The target's N-terminal methionine lay where the binder's CDR loops converged, beside a strand and its neighboring loops that made up much of the site. The target was outer arm dynein light chain 1 from Trifolieae, possibly a single domain of it, and the binder was a nanobody. All structures and binding outcomes here were computed, not measured.

Target sequence: MSNIIGDLREKAKVRVTGTVTGGTDGSSRVQWYKSYLSTLDENNLAALSTSTAVAKAFRIPPGAIGCYIVAKFTPMSPDGRSGEPTFVISDRTIECREG

Starting nanobody: EVQLVESGGGLVQAGDSLRLSCTASGRTSGIALMAWFRQAPGKEREFVSVIELFSGSTDYADSVRGRFSISADSAKNTVYLQMNSLKPEDTAVYYCAVLNYIVQGRYYDEGEYKHWGQGTQVTVSS

Numbering is sequential along each chain and follows no antibody scheme. Every mutation was made in the binder, on the running best.

## Mutant 1: position 106

Phenylalanine went in place of CDR3 Arg106, which hydrogen-bonded to the backbone of target Ser38, Ser90 and Asp91. The prediction: probably a far worse binder. No reliable complex emerged, plausibly because a phenyl ring cannot donate hydrogen bonds.

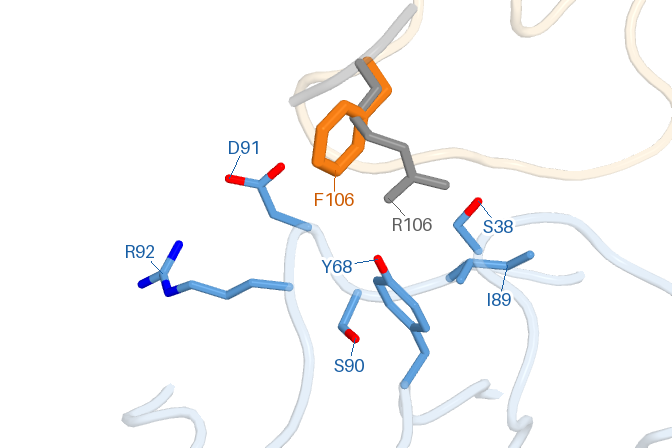
Phenylalanine (orange) in place of Arg106 (gray), overlaid on the earlier pose, with target Ser38, Ser90 and Asp91 (blue). In every panel, a dashed line is a polar contact in that particular model; the text counts only contacts that most of the models share.

## Mutant 2: positions 105 and 106

Methionine replaced Gly105, which grazed target Asp91, and glutamine replaced the backbone-binding Arg106. Our calculations indicated that the pair strongly disfavored complex formation. The binder's placement was uncertain, and either lost glycine flexibility or glutamine's shorter, uncharged side chain could have been responsible.

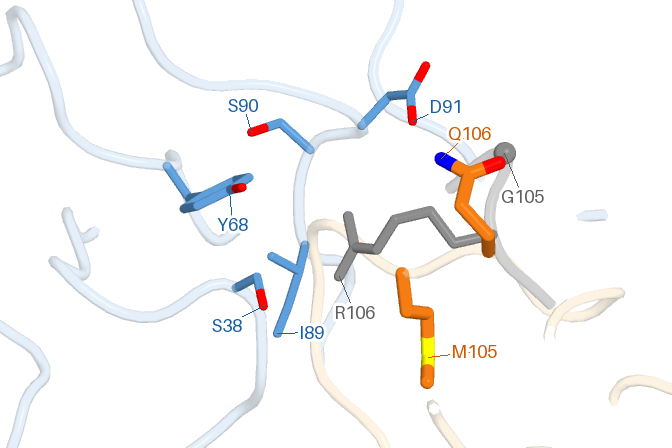
Methionine and glutamine in place of Gly105 and Arg106, on the earlier pose near target Ser38 and Asp91.

## Mutant 3: positions 52 and 112

Aspartate replaced both CDR2 Glu52, which touched target Met1 and hydrogen-bonded to Ser2, and CDR3 Glu112, which brushed target Ser38 and Thr39. Benchmarked against the running best, the variant ranked far lower for predicted binding. It had no dependable pose. With charge conserved, shorter reach at either position was the likely cause.

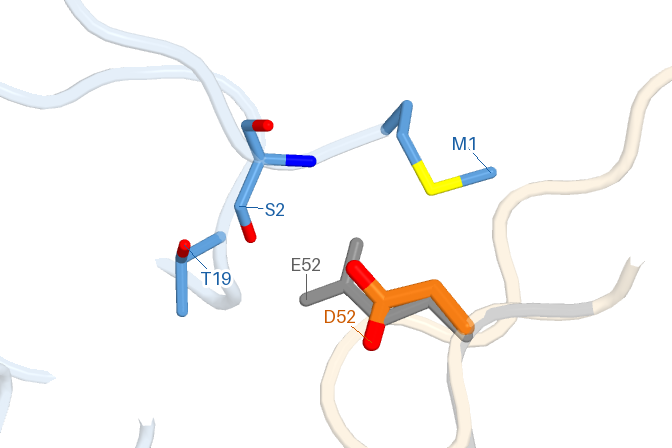
Aspartate in place of Glu52, on the earlier pose near target Met1 and Ser2.

## Mutant 4: positions 57 and 101

Aspartate replaced CDR2 Ser57, which hydrogen-bonded to the target's Met1 backbone, and leucine replaced CDR3 Tyr101, which lay against target Thr39, Leu40, Phe87 and Ile89. The modeled verdict: probably a much poorer binder. The complex was unresolved, and neither mutation could be blamed alone.

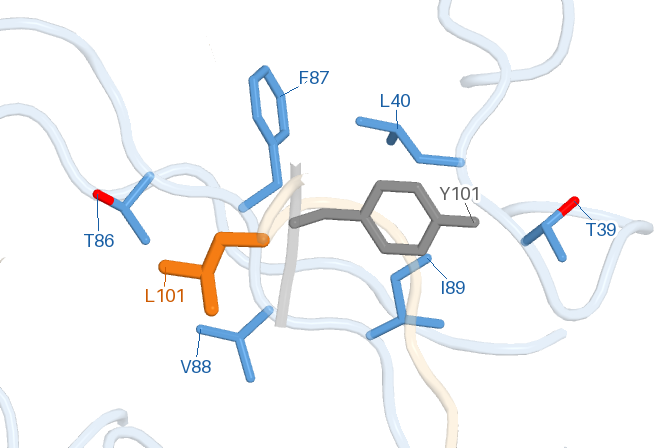
Leucine in place of Tyr101, on the earlier pose near target Leu40, Phe87 and Ile89.

## Mutant 5: position 101

Asparagine went in place of Tyr101 on that largely hydrophobic target patch. Our calculations indicated that this heavily disfavored binding. No convincing pose remained, suggesting that a small amide could not cover the surface the ring had covered.

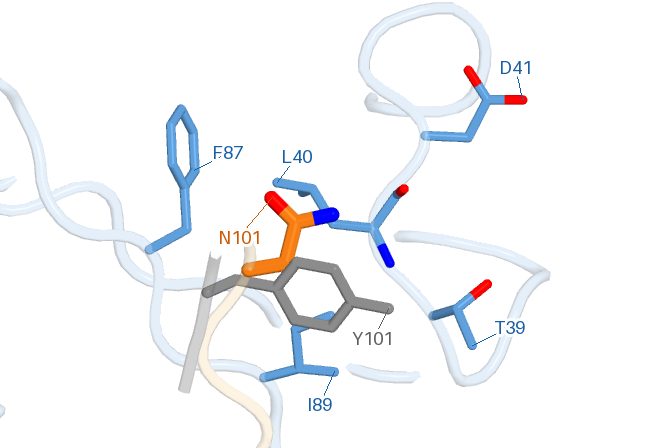
Asparagine in place of Tyr101, on the earlier pose near target Leu40 and Phe87.

## Mutant 6: position 54

Isoleucine went in place of CDR2 Phe54, which rested on target Thr19 and Val20. Against the running best, the variant ranked about equally for predicted binding and was not kept. Ile54 retained only the Val20 contact, so the ring appeared dispensable.

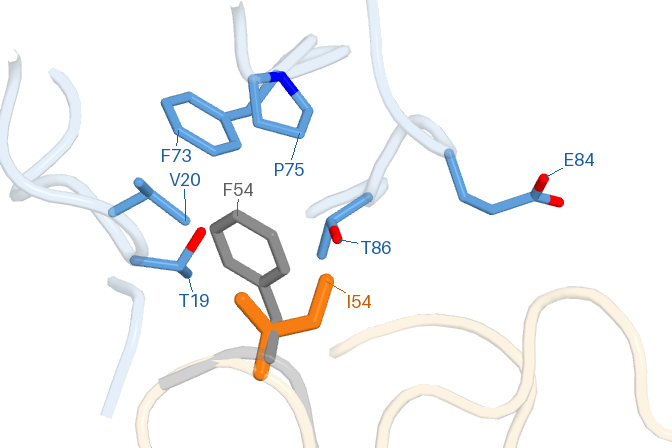
Isoleucine in place of Phe54, near target Thr19 and Val20.

## Mutant 7: position 101

Lysine went in place of Tyr101, removing the ring from target Leu40, Phe87 and their neighbors. The prediction: probably a far weaker binder. It could not be placed reliably, perhaps because a charged tip suits a nonpolar patch poorly.

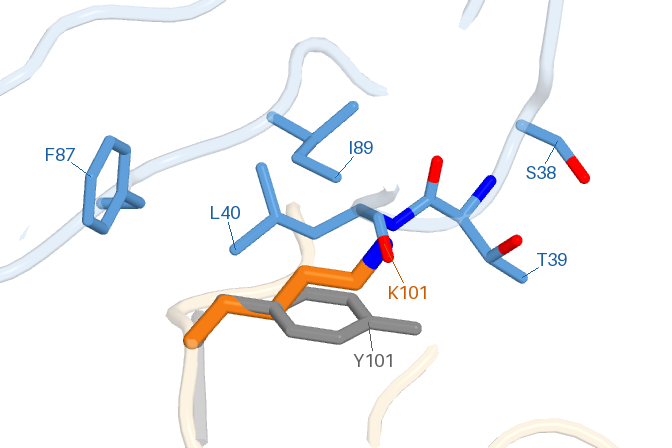
Lysine in place of Tyr101, on the earlier pose near target Leu40, Phe87 and Ile89.

## Mutant 8: position 54

Arginine went in place of Phe54, the contact for target Thr19 and Val20. Our calculations indicated that this favored complex formation, and the mutant became the running best. Arg54 lay against target Pro75 and hydrogen-bonded to Thr86 and the Glu84 backbone. Its long side chain apparently found polar partners that phenylalanine and isoleucine could not use.

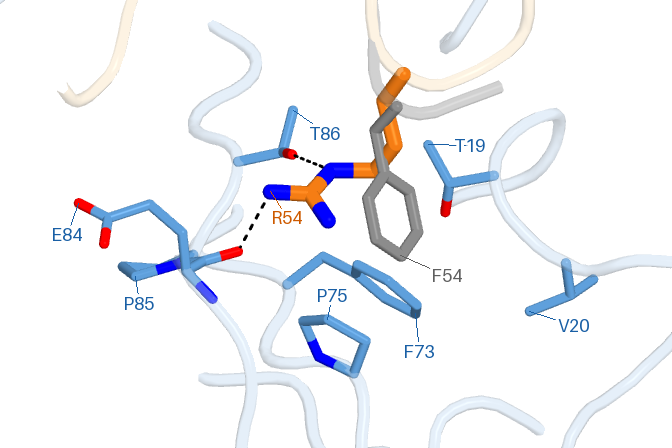
Arginine in place of Phe54, near target Pro75, Glu84 and Thr86.

## Mutant 9: position 52

Asparagine went in place of Glu52, which touched target Met1 and hydrogen-bonded to the side chain and backbone of Ser2. Benchmarked against the running best, it ranked lower for predicted binding. Asn52 kept the Met1 contact but lost the Ser2 bonds, which probably outweighed new packing between binder Arg54 and target Glu84.

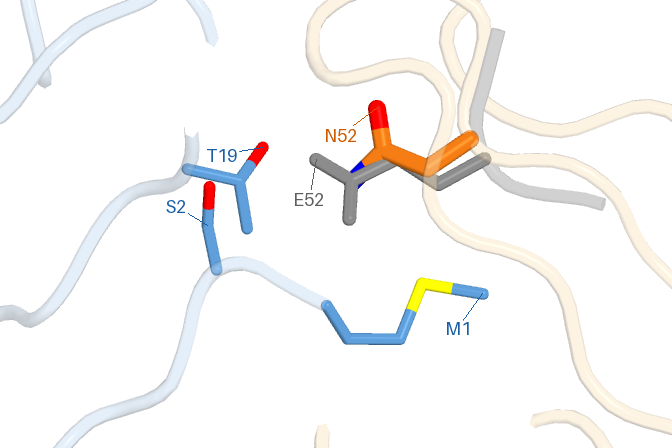
Asparagine in place of Glu52, near target Met1 and Ser2.

## Mutant 10: positions 57 and 104

Tyrosines replaced Ser57, beside target Met1, and CDR3 Gln104, which contacted target Asn3, Ser90 and Asp91 and hydrogen-bonded to the backbone of Ile4 and Ile89. The computed result: probably a much worse binder. No credible complex formed, and either ring might have crowded the target's N-terminus.

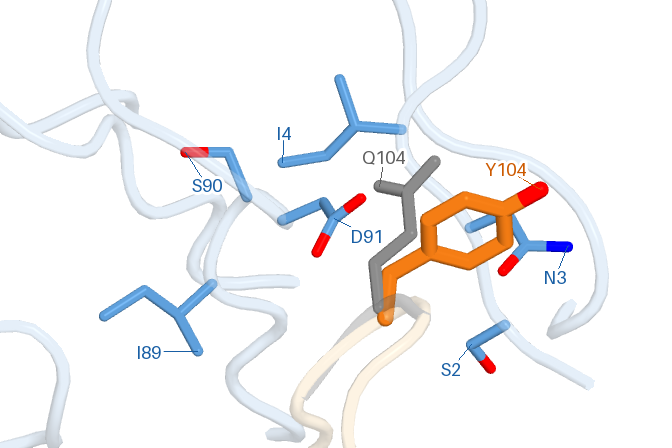
Tyrosine in place of Gln104, on the earlier pose near target Asn3, Ile4 and Ile89.

## Mutant 11: position 101

Arginine went in place of Tyr101, which still covered target Thr39, Leu40, Phe87 and Ile89. Our calculations indicated that this sharply disfavored association. The pose was uncertain; guanidinium, although flat, was presumably too polar to stand in for the ring.

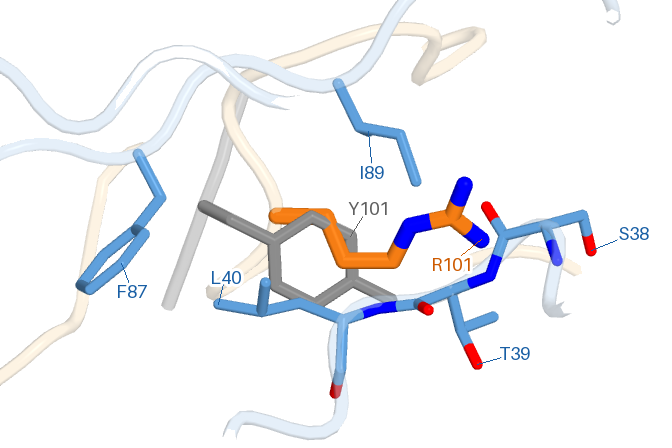
Arginine in place of Tyr101, on the earlier pose near target Leu40 and Phe87.

## Mutant 12: position 101

Lysine again replaced Tyr101 on the hydrophobic patch, now with binder Arg54 present. Compared with the running best, it ranked far lower for predicted binding. The binder adopted a different pose in which Lys101 had no persistent target contact, consistent with tyrosine having anchored the original arrangement.

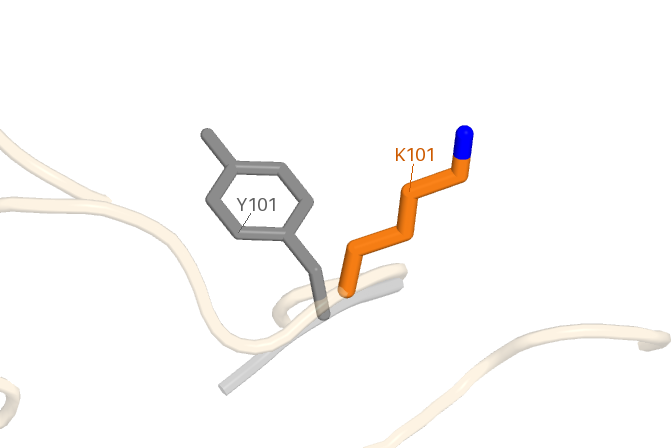
Lysine in place of Tyr101, with the old binder overlaid on the new pose and no target residue close enough to draw.

## Mutant 13: position 106

Isoleucine went in place of Arg106, which bridged target Ser38, Ser90 and Asp91. The prediction: probably a far poorer binder. No trustworthy pose was found, and a short, branched hydrocarbon presumably could not maintain that polar bridge.

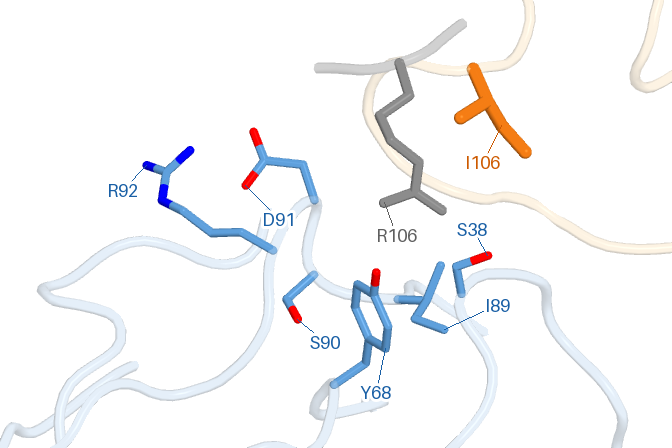
Isoleucine in place of Arg106, near target Ser38, Ser90 and Asp91.

## Mutant 14: position 106

Threonine went in place of Arg106, facing the same target backbone groups. Our calculations indicated that this strongly disfavored complex formation. Placement was again doubtful, suggesting that a hydroxyl was insufficient without arginine's reach and charge.

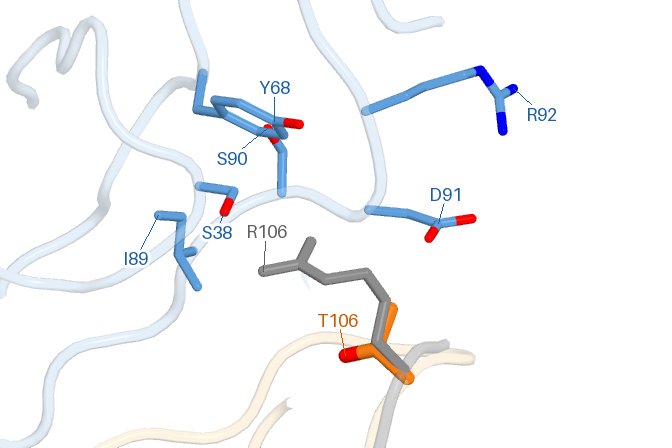
Threonine in place of Arg106, on the earlier pose near target Ser38, Ser90 and Asp91.

## Mutant 15: positions 29 and 55

Lysine replaced CDR1 Ser29 and asparagine replaced CDR2 Ser55; the serines had only skimmed target Glu84 and Gly18, respectively. Benchmarked against the running best, the variant ranked higher for predicted binding, and both mutations were carried forward. Lys29 leaned on target Glu84, a plausible charge match. Asn55 touched target Val20, hydrogen-bonded to the Gly18 backbone, and bonded through its own backbone to Thr21. Either longer side chain could have supplied the gain.

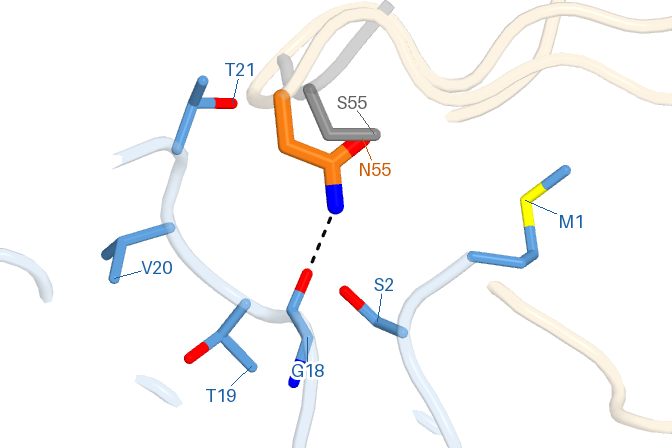
Asparagine in place of Ser55, near target Gly18, Val20 and Thr21.

## Mutant 16: position 104

Lysine went in place of Gln104, which by then touched target Asn3 and hydrogen-bonded to the Ile4 backbone. The modeled verdict: probably a better binder, and the new running best. Lys104 lost the Ile4 bond but lay against target Met1 and Asn3, while the backbone of binder Gly105 gained a hydrogen bond to target Asp91. The benefit may thus have come partly from the loop settling differently.

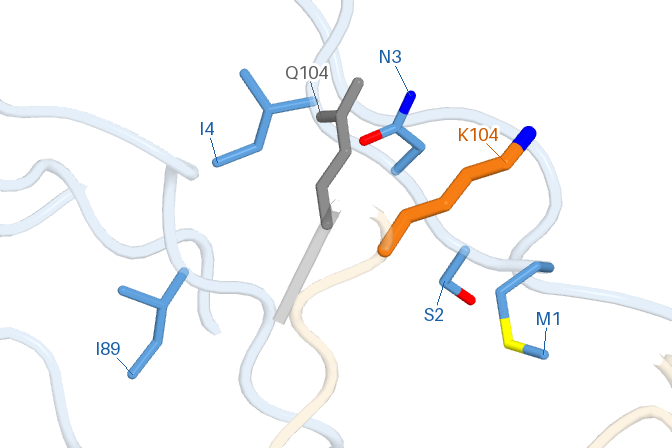
Lysine in place of Gln104, near target Met1, Asn3 and Ile4.

## Mutant 17: position 56

Tryptophan went in place of CDR2 Gly56, which had no lasting target contact. Our calculations indicated that this greatly disfavored binding, leaving no reliable pose. Lost contacts could not explain it; the loop may have needed glycine's small size or backbone freedom.

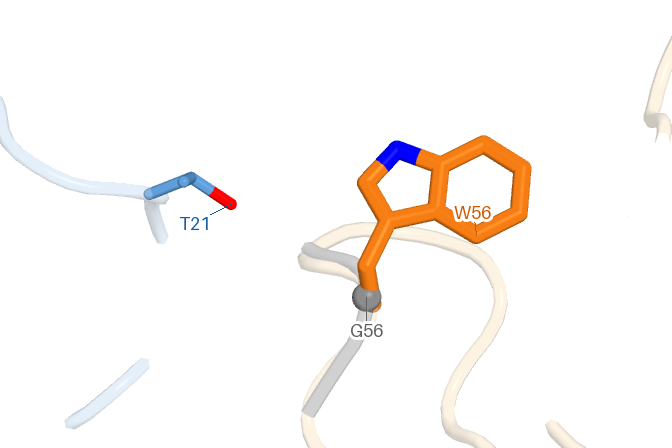
Tryptophan in place of Gly56, on the earlier pose near target Thr21.

## Mutant 18: positions 55 and 106

Tyrosines replaced Asn55, which engaged target Gly18, Val20 and Thr21, and Arg106, which bonded to target Ser38, Ser90 and Asp91. Against the running best, the variant ranked far lower for predicted binding. The complex was poorly defined. Losing arginine may have sufficed, so the effect of Tyr55 remained unknown.

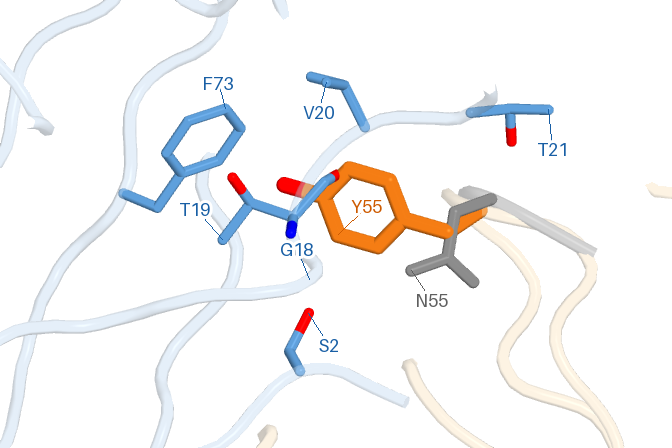
Tyrosine in place of Asn55, on the earlier pose near target Gly18, Val20 and Thr21.

## The design and the site

The overall best was mutant 16, carrying Lys29, Arg54, Asn55 and Lys104. It ranked far above the start for predicted binding, with a confidently modeled interface.

Final nanobody: EVQLVESGGGLVQAGDSLRLSCTASGRTKGIALMAWFRQAPGKEREFVSVIELRNGSTDYADSVRGRFSISADSAKNTVYLQMNSLKPEDTAVYYCAVLNYIVKGRYYDEGEYKHWGQGTQVTVSS

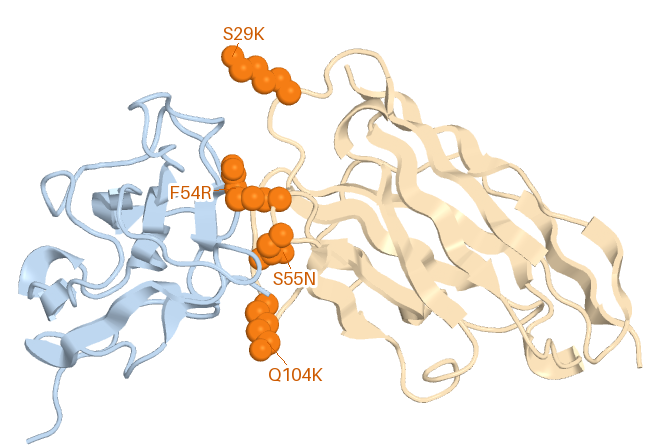
The final complex, with the target pale blue, the binder pale orange and the side chains that differ from the start as orange spheres.

The predictions favored keeping binder Tyr101 as an aromatic cover for the target's Leu40, Phe87 and Ile89 patch, Arg106 as a long donor to target backbone, and Glu52 as an acceptor reaching target Ser2. Binder Ile102, backbone-paired with target Phe87 and Ile89, went untested, as did binder Leu33 and Tyr107 around target Met1.

Predicted gains came from arginine at binder position 54, lysine at 104, and lysine at 29 together with asparagine at 55. The models argued against small polar or positively charged residues at 101, shorter or uncharged ones at 106, asparagine at 52 and tryptophan at 56. Mutations at 57, 105 and 112, and tyrosine at 55 or 104, were tried only in pairs that fared poorly, so their individual effects stayed open.